Scientist: The target is an anti-anti-sigma factor from a Gammaproteobacteria bacterium. Its sequence is MKANSEERMQVSPSIDFRKDEQGMYIRIRGHFDFNLHSDFKELLKKAKDSSTAKCTIDLGTTEDLDSSALGMLLLLRDAVGGEKSNVAIINSKPEIKAILNMANFEKMFHIS

Our starting antibody Fv is VH: EVQLVESGGGLVQPGGSLRLSCAASGYNISIYETNWVRQAPGKGLEWMGWIRAFDFRTIYADSVKGRFTFSLDTSKSTAYLQMNSLRAEDTAVYYCARSDIPGDFDYWGQGTLVTVSS VL: DIQMTQSPSSLSASVGDRVTITCKASQNIYKYLAWYQQKPGKAPKALIYSAKSLESGVPYRFSGSGSGTDFTLTISSLQPEDFATYYCQQLYSTPLTFGQGTKVEIK

Co-folded model of the target and the binder:
């Protein structure tokens, strides 16, 4: 009988980043919570250093998120232009999309 | 087993057109970037751009923008490179390679030679 | 565009030697650097991603170091199968530029 231990061995939660002519691509893997705070600060620095037209946040490999993650997403939006920003959140799992909708993120982000 | 296989290279006259294929197997082509890289004889590697299906984005290097078009047929697990208005300086071995952000180009095809000559 | 400059362009070495190849980026690319090996007539093979992380199946004699603008590939004890051309590549910002290559030849 194999327990859940084999299912748990995975890459640590991480933040992926790529900049291109169409903007920034950011992918958040695993548990999106306060444990990513340090990595997210580095992301904010890269976002502020970039000439920003668009930002895409891919949550397709995000297993869950909490209130600190929502705050970090808002900080990212501010870093790339606030109300003048064009920030999309793509590929969210149904549970995560529900959390984003309950937080009224569709008013600030393009969610798909 | 992850594998990429290029085909469609050959001899073509300046001003001509050619379409290359990159057949991918062992992975879901839709969740990776597919890159095109060329290498002129005796020269280094030149990144030409990428296409990715998951957000329908395509980026071209300036040297090929406007003349080359990338496309995907995900049902056939195949990427295509359409080359138009070919020039002598486009003579190279053409590779396709996959990437997973932020990683490297972890798998490459064997390359296909395109020769542009009168 | 971010330019990647490798040093040296070529070197001659003997089996067992420690080999060091450097790569300099024209601007901060953080950790977003990869190293590749290419033998004549073959496609490049990935060695290292994210500056320091070894690709699966790559021998431990290969190592990467650096961040920001200055990066190094080290082969601790050169083997006969390591004679090849090595390329660095930045993956921070498109275009995803390669260095010009470093050819490692048998002495």
């Amino acid at each position: 009988m194999k327990a859940n231990s084999e299912e748990r061995m995975q890459v640590s939660p991480s933040i992926d980043f790529r900049k291109d002519e169409q903007g920034m691509y950011i992918r958040i893997r695993g548990h999106f919570d306060f444990n990513l705070h340090s990595d997210f600060k580095e992301l904010l620095k890269k976002a502020k250093d970039s000439s920003t037209a668009k930002c895409t946040i891919d949550l397709g490999t995000t297993e869950d998120l909490d209130s600190s993650a929502l705050g970090m997403l808002l900080l990212l939006r501010d870093a790339v232009g606030g109300e003048k920003s064009n920030v999309a959140i793509i590929n969210s799992k149904p549970e995560i999309k529900a959390i984003l909708n309950m937080a009224n993120f569709e008013k600030m982000f393009h969610i798909s | 087993e992850v594998q990429l296989v290029e085909s469609g290279g050959g001899l073509v006259q300046p001003g001509g057109s050619l379409r290359l294929s990159c057949a991918a197997s062992g992975y879901n082509i839709s969740i990776y970037e597919t890159n095109w890289v060329r290498q002129a004889p005796g020269k280094g590697l030149e990144w030409m751009g990428w296409i990715r299906a998951f957000d329908f984005r395509t980026i071209y290097a300036d040297s090929v923008k406007g003349r080359f078009t990338f496309s995907l047929d995900t049902s056939k697990s195949t990427a295509y490179l359409q080359m138009n208005s070919l020039r002598a300086e486009d003579t190279a071995v053409y590779y396709c390679a996959r990437s997973d952000i932020p990683g490297d180009f972890d798998y490459w095809g064997q390359g296909t030679l395109v020769t542009v000559s009168s | 565009d971010i330019q990647m400059t490798q040093s040296p362009s070529s070197l001659s070495a003997s089996v067992g030697d420690r080999v060091t190849i450097t790569c300099k980026a024209s601007q901060n690319i953080y950790k977003y650097l990869a190293w590749y090996q290419q033998k004549p007539g073959k496609a490049p093979k990935a060695l290292i991603y994210s500056a320091k992380s070894l690709e699966s199946g790559v021998p431990y004699r290969f190592s990467g170091s650096g961040s920001g603008t200055d990066f190094t590939l080290t082969i601790s004890s050169l083997q006969p199968e390591d004679f090849a051309t090595y390329y660095c590549q930045q993956l921070y910002s498109t275009p995803l530029t390669f260095g010009q290559g470093t050819k490692v030849e048998i002495k």

Where does it sit?

Colleague: On a patch of strands, with adjoining loops and a helix. All structures and binding effects here are model predictions, so experiments could disagree. Numbering runs sequentially along the antibody's heavy chain (HC) and light chain (LC).

Scientist: HC Arg57 touches target Gln22 and hydrogen-bonds to Thr56. LC Tyr92 meets target Phe17 and pairs backbones with Lys19. True or false: HC Arg57Ile with LC Tyr92Gln would outperform the parent, our best design so far.

Colleague: False, it is predicted to underperform badly. No reliable pose emerges. Losing either arginine's polar reach or tyrosine's ring could be responsible.

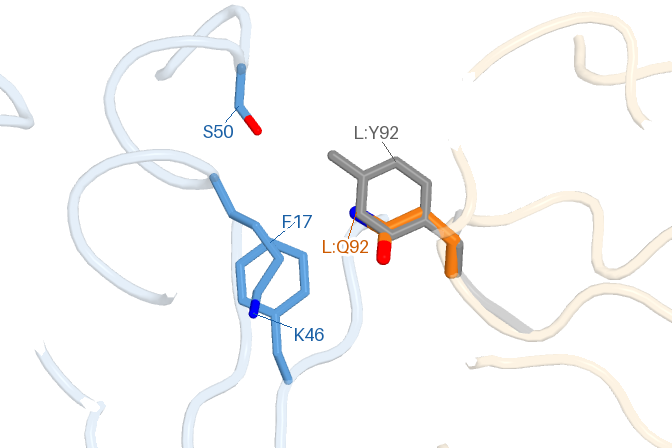
LC Tyr92Gln overlaid on the parent's pose near target Phe17, Lys46 and Ser50, with the old side chain gray, the new orange and the target blue. Here and below, any dashes link polar atoms that lie close in one sampled model; only those that persist from model to model count as bonds in the text.

Scientist: LC Leu96 rests against target Arg18. Does Leu96Ile leave affinity intact?

Colleague: No, predicted affinity drops. The pose becomes uncertain. Isoleucine branches nearer the backbone, which may fit poorly here.

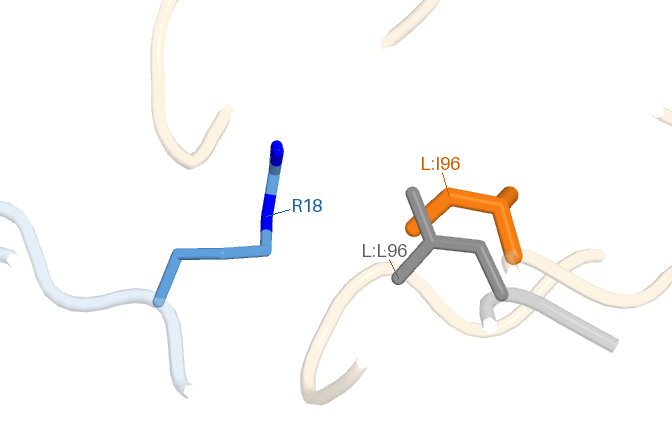
LC Leu96Ile beside target Arg18.

Scientist: HC Glu33 salt-bridges target Arg18. HC Ile101 touches target Arg18 and Tyr25, its backbone bonding to Arg27 and Arg29. Do Glu33Trp and Ile101Met damage the interface?

Colleague: Yes, predicted binding suffers greatly. The model cannot place this variant reliably. Tryptophan removes a charge partner for Arg18, a plausible cause, though methionine may contribute.

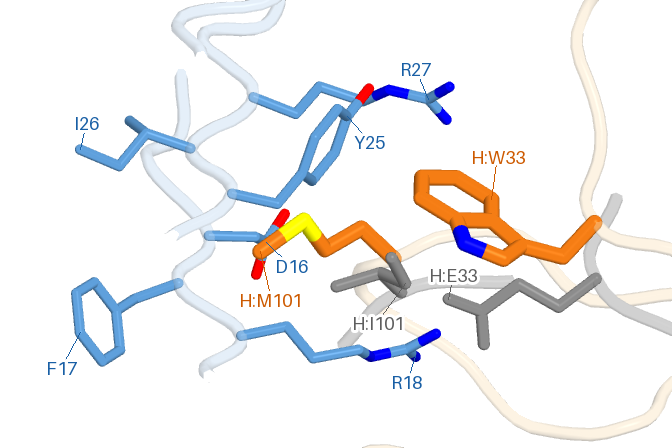
HC Glu33Trp and Ile101Met near target Arg18, Tyr25 and Arg27.

Scientist: What does HC Ile101Leu alone do, at that same spot by target Arg18 and Tyr25?

Colleague: It strengthens predicted binding, so this becomes the parent. Leu101 touches target Asp16 and Arg18 and keeps the backbone bond to Arg29, while LC Ser93 gains a hydrogen bond to target Lys19's backbone. Branching farther out may suit this strand surface.

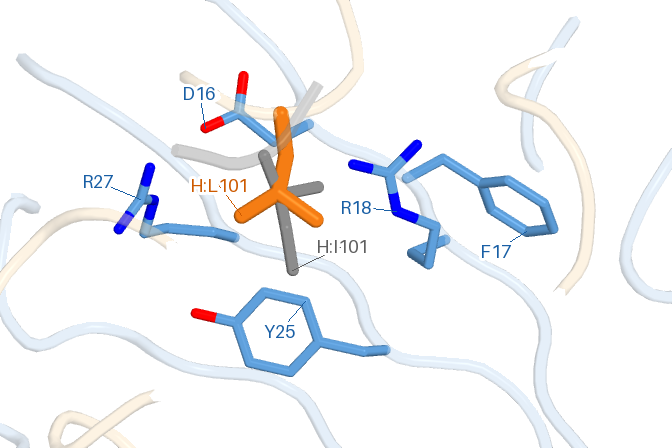
HC Ile101Leu among target Asp16, Arg18, Tyr25 and Arg27.

Scientist: HC Arg57 now salt-bridges target Asp20, HC Pro102 grazes target Asp16, and HC Leu101 and LC Leu96 touch target Arg18. True or false: HC Arg57Gln, Leu101Trp and Pro102His with LC Leu96Glu would beat the parent.

Colleague: False, it is predicted to fall far short. There is no trustworthy pose. Crowding and altered charges are both possible explanations.

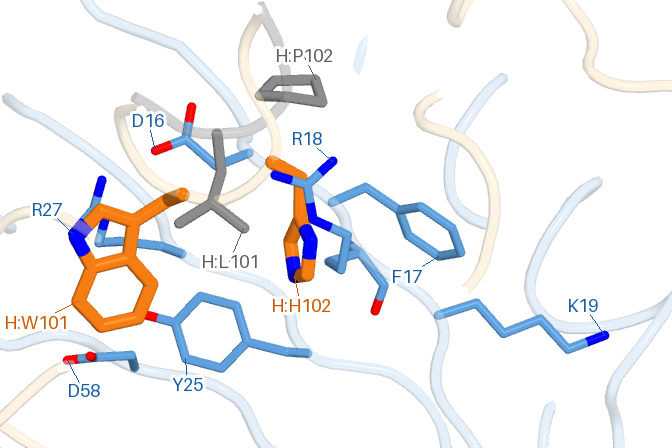
HC Leu101Trp and Pro102His overlaid on the parent's pose near target Asp16, Arg18 and Tyr25.

Scientist: HC Ile31's backbone bonds to target Arg27, HC Phe54 meets target Tyr25 and Asn91, and HC Thr58 has no steady contact. LC Thr94 meets target Lys19 and Asp20. Does affinity stay intact with HC Ile31Thr, Phe54Tyr and Thr58Ile plus LC Thr94Ser?

Colleague: Predicted affinity actually increases, and all four carry forward. Tyr54 hydrogen-bonds to target Tyr25 and Asp58, Ile58 brushes target Gln22, and Ser94 keeps threonine's contacts. Thr31 disengages, and HC Arg52 loses its contacts with target Asp20 and Tyr25. The added hydroxyl may help, but no swap is isolated.

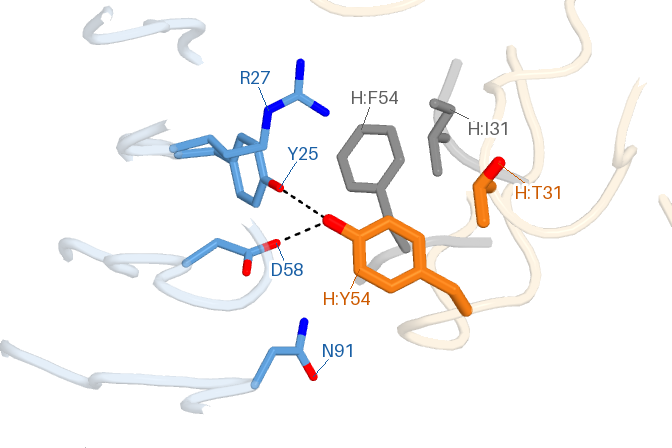
HC Phe54Tyr and Ile31Thr near target Tyr25, Arg27, Asp58 and Asn91.

Scientist: HC Arg57 meets target Asp20, Gln22 and Tyr25; HC Leu101, target Asp16, Arg18 and Tyr25. LC Tyr32 touches target Phe17 and Lys46, and LC Ser94 target Lys19 and Asp20. Would HC Arg57Lys and Leu101Gly with LC Tyr32Gly and Ser94Asp harm the interface?

Colleague: Yes, binding likely suffers severely. No dependable pose appears. The glycines strip away contact surface, and aspartate could repel Asp20.

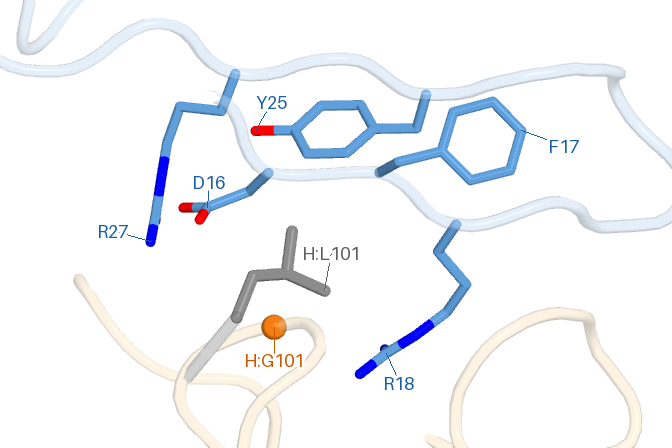
HC Leu101Gly overlaid on the parent's pose near target Asp16, Arg18 and Tyr25.

Scientist: What about just HC Arg57Lys and LC Tyr32Gly, by target Asp20 and Lys46 respectively?

Colleague: They greatly weaken predicted binding. The pose is again unresolved, so this pair suffices. Lysine keeps the charge with fewer hydrogen-bonding options, and glycine loses the ring; either could matter.

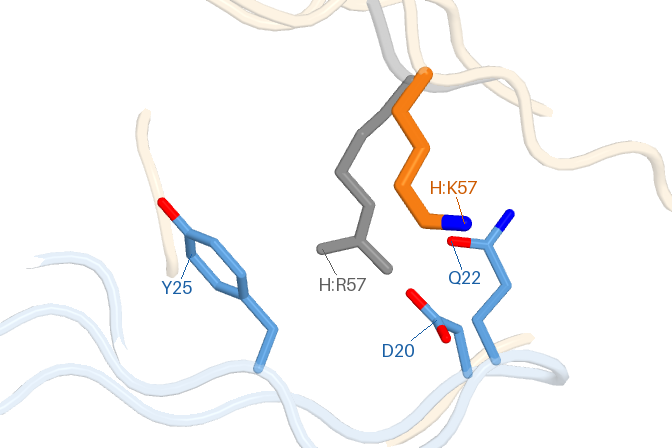
HC Arg57Lys overlaid on the parent's pose near target Asp20, Gln22 and Tyr25.

Scientist: Neither HC Gly26 nor Phe56 steadily touches the target. True or false: Gly26Glu with Phe56Pro would outperform the parent.

Colleague: True in the predictions, making it the new parent. Glu26 just reaches target Ser5, and Pro56 makes no steady contact. HC Arg52 and Tyr54 settle against target Tyr25, although Arg52 nears the like-charged target Arg18 and HC Arg57 loses its bond to target Gln22. Proline might stiffen the loop, but the contacts offer no clear explanation.

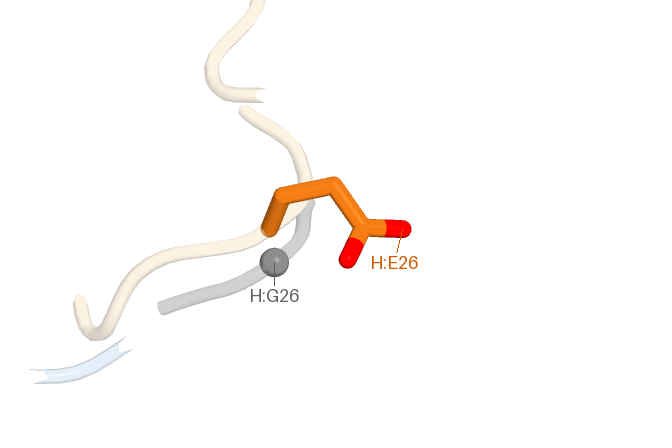
HC Gly26Glu, with no target residue close enough to draw.

Scientist: HC Ile59 lies along target Asp20 to Gln22, LC Ser93 touches target Lys19, and HC Leu101 and LC Leu96 flank target Arg18. Does affinity survive HC Ile59Leu and Leu101Ile with LC Ser93Ile and Leu96Phe?

Colleague: No, predicted affinity drops sharply. The placement is unreliable. This undoes the favorable swap at 101 and adds bulk, so several causes are possible.

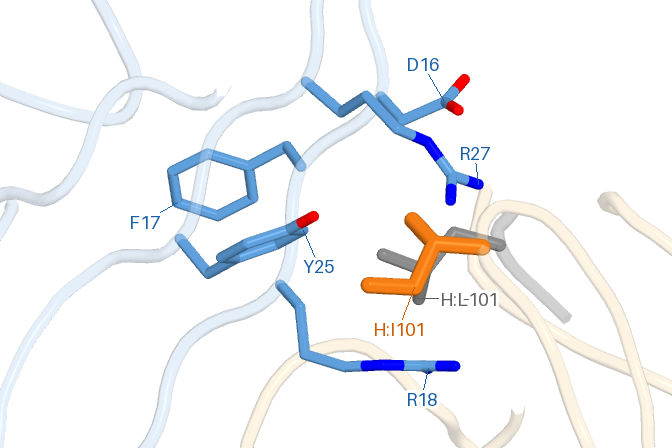
HC Leu101Ile near target Asp16, Arg18 and Tyr25.

Scientist: HC Tyr54 leans on target Tyr25, its backbone bonding to Asn91. Does Tyr54Asn damage the interface?

Colleague: Yes, predicted binding suffers heavily. Asn54 has no lasting contact, the pose shifts, and HC Arg52 and Asp55 also leave Tyr25. The ring probably anchors this loop.

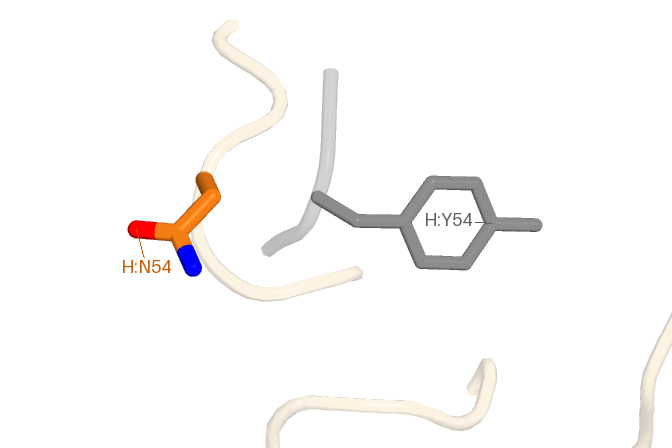
HC Tyr54Asn with the parent overlaid on the new pose and no target residue close enough to draw.

Scientist: HC Arg52 touches target Tyr25 and sits near target Arg18's positive charge. What does Arg52Asn do?

Colleague: It greatly weakens modelled binding. Asn52 loses touch with the target, HC Ile59 leaves target Glu21, and LC Leu91 loses its backbone bond to Arg18. Arginine's reach apparently outweighs any repulsion.

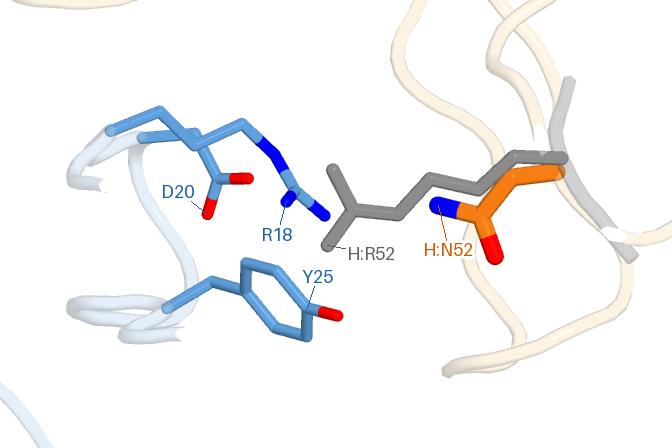
HC Arg52Asn near target Arg18, Asp20 and Tyr25.

Scientist: HC Asp100 salt-bridges target Arg27 and Arg29, beside HC Leu101 on target Arg18. LC Tyr92 touches target Phe17 and Lys19; LC Ser56 has no steady partner. True or false: HC Asp100Glu and Leu101Ile with LC Ser56Met and Tyr92Ile would beat the parent.

Colleague: False, it is predicted to do far worse. Yet Glu100 keeps both bridges, and Met56 reaches target Asn4 and Glu7. Ile101 loses target Asp16, and Ile92 no longer rests against Lys19, though their backbones still pair. These modest changes don't explain so large a loss.

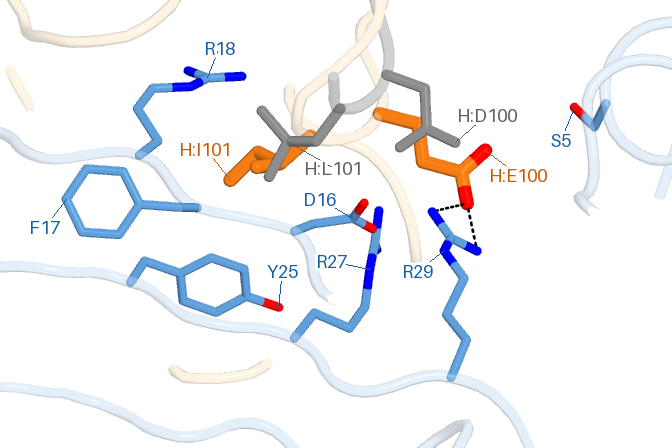
HC Leu101Ile and Asp100Glu near target Arg18, Tyr25, Arg27 and Arg29.

Scientist: HC Asp55 touches target Tyr25, and HC Asp100 holds those arginines. LC Tyr32 meets target Lys46, and LC Ser94 target Lys19. Is affinity preserved with HC Asp55Arg and Asp100Lys plus LC Tyr32Gly and Ser94Asp?

Colleague: No, computed affinity falls steeply. In a different pose, Lys100 keeps only a backbone bond to Arg27, Gly32 disengages, Arg55 skims Tyr25, and Asp94 salt-bridges target Arg18. Placing a positive charge by two arginines plausibly contributes.

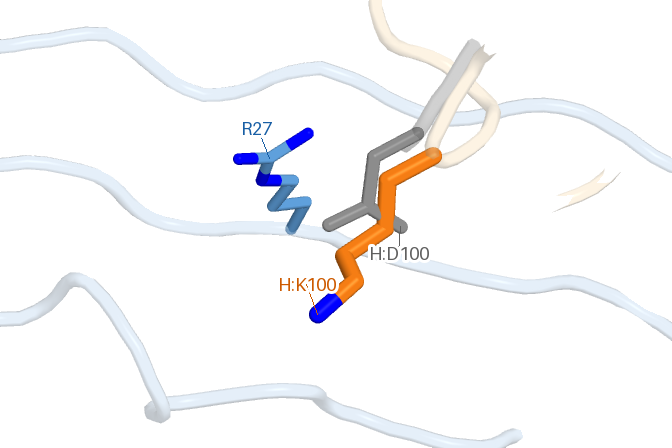
HC Asp100Lys near target Arg27, with the parent overlaid on the new pose.

Scientist: LC Tyr30 touches target Lys46 and hydrogen-bonds to Asp49; LC Leu91's backbone bonds to target Arg18. HC Asp100 bridges the target arginines, and HC Pro102 grazes target Asp16. Would HC Asp100Glu and Pro102Tyr with LC Tyr30Asp and Leu91Thr hurt?

Colleague: Yes, binding likely suffers badly. No convincing pose forms. Asp30 might repel Asp49, and losing proline might loosen the loop.

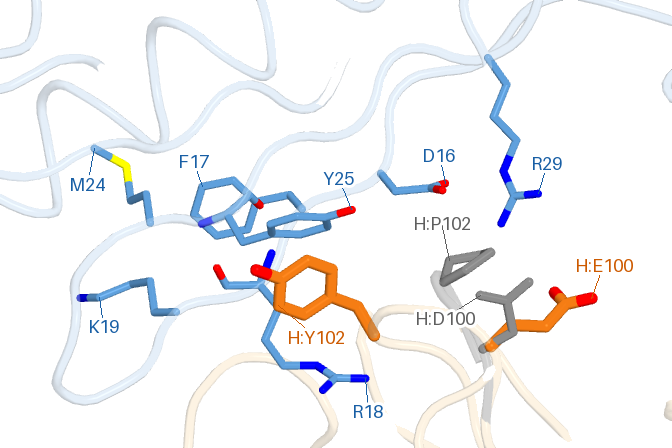
HC Pro102Tyr and Asp100Glu overlaid on the parent's pose near target Asp16, Arg18 and Arg29.

Scientist: What does LC Leu96Met do, where leucine meets target Arg18?

Colleague: It weakens predicted binding. Methionine still touches Arg18, so contacts alone don't explain it. Leucine's shape may simply fit better.

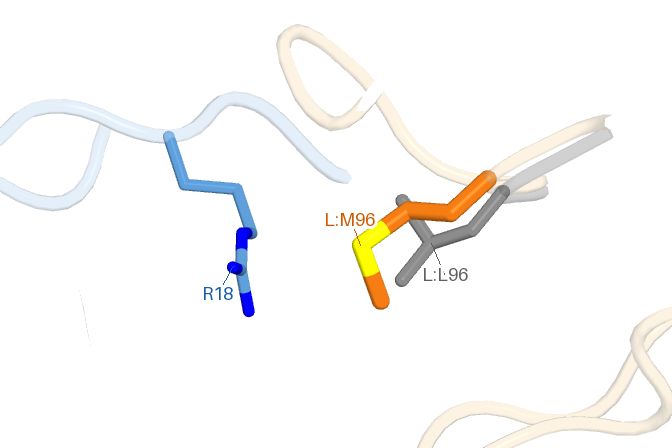
LC Leu96Met beside target Arg18.

Scientist: HC Tyr54 meets target Tyr25, and LC Leu96 target Arg18. True or false: HC Tyr54Thr with LC Leu96Tyr would outperform the parent.

Colleague: False, it is predicted to underperform. The pose shifts and Thr54 disengages. Tyr96 keeps Arg18 and bonds to target Lys19's backbone, and LC Lys31 gains a salt bridge to target Asp16. These apparently cannot offset the lost ring at 54.

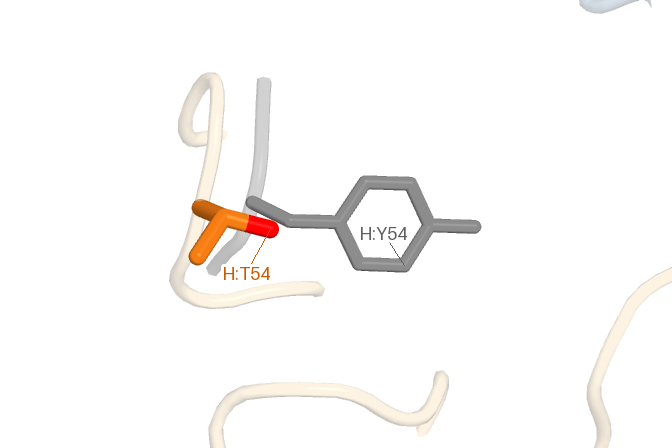
HC Tyr54Thr with the parent overlaid on the new pose and no target residue close enough to draw.

Scientist: Which design is best overall?

Colleague: The one carrying HC Gly26Glu, Ile31Thr, Phe54Tyr, Phe56Pro, Thr58Ile and Ile101Leu with LC Thr94Ser. It is predicted to bind far better than the start, with a confidently modelled interface: VH: EVQLVESGGGLVQPGGSLRLSCAASEYNISTYETNWVRQAPGKGLEWMGWIRAYDPRIIYADSVKGRFTFSLDTSKSTAYLQMNSLRAEDTAVYYCARSDLPGDFDYWGQGTLVTVSS VL: DIQMTQSPSSLSASVGDRVTITCKASQNIYKYLAWYQQKPGKAPKALIYSAKSLESGVPYRFSGSGSGTDFTLTISSLQPEDFATYYCQQLYSSPLTFGQGTKVEIK

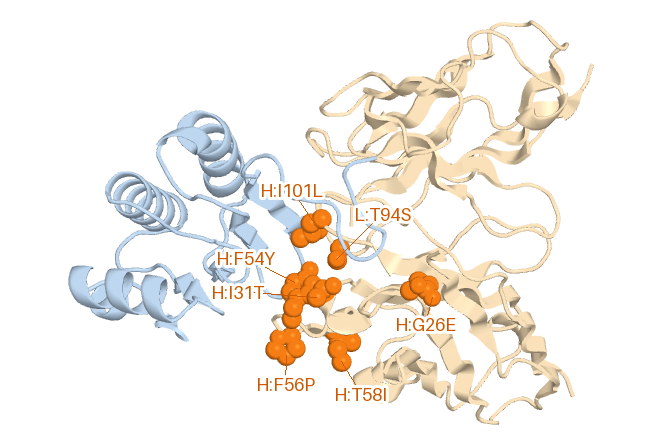
The final complex, with the target pale blue, the binder pale orange and changed side chains as orange spheres.

Scientist: So what does this target want?

Colleague: The predictions favor leucines at HC 101 and LC 96 around target Arg18, and an aromatic ring at HC 54 with HC Arg52 against target Tyr25. Single swaps support those choices.

Grouped swaps and contacts suggest keeping acids at HC 33 and 100 for the target's arginines, HC Arg57 for target Asp20, and LC tyrosines 30, 32 and 92 along target Phe17, Lys46 and Asp49. The LC backbone at 92 and 94 should stay paired with target Lys19.

The predictions disfavor shrinking those rings, reversing the charge at HC 100, or assuming that similar greasy side chains are interchangeable around Arg18.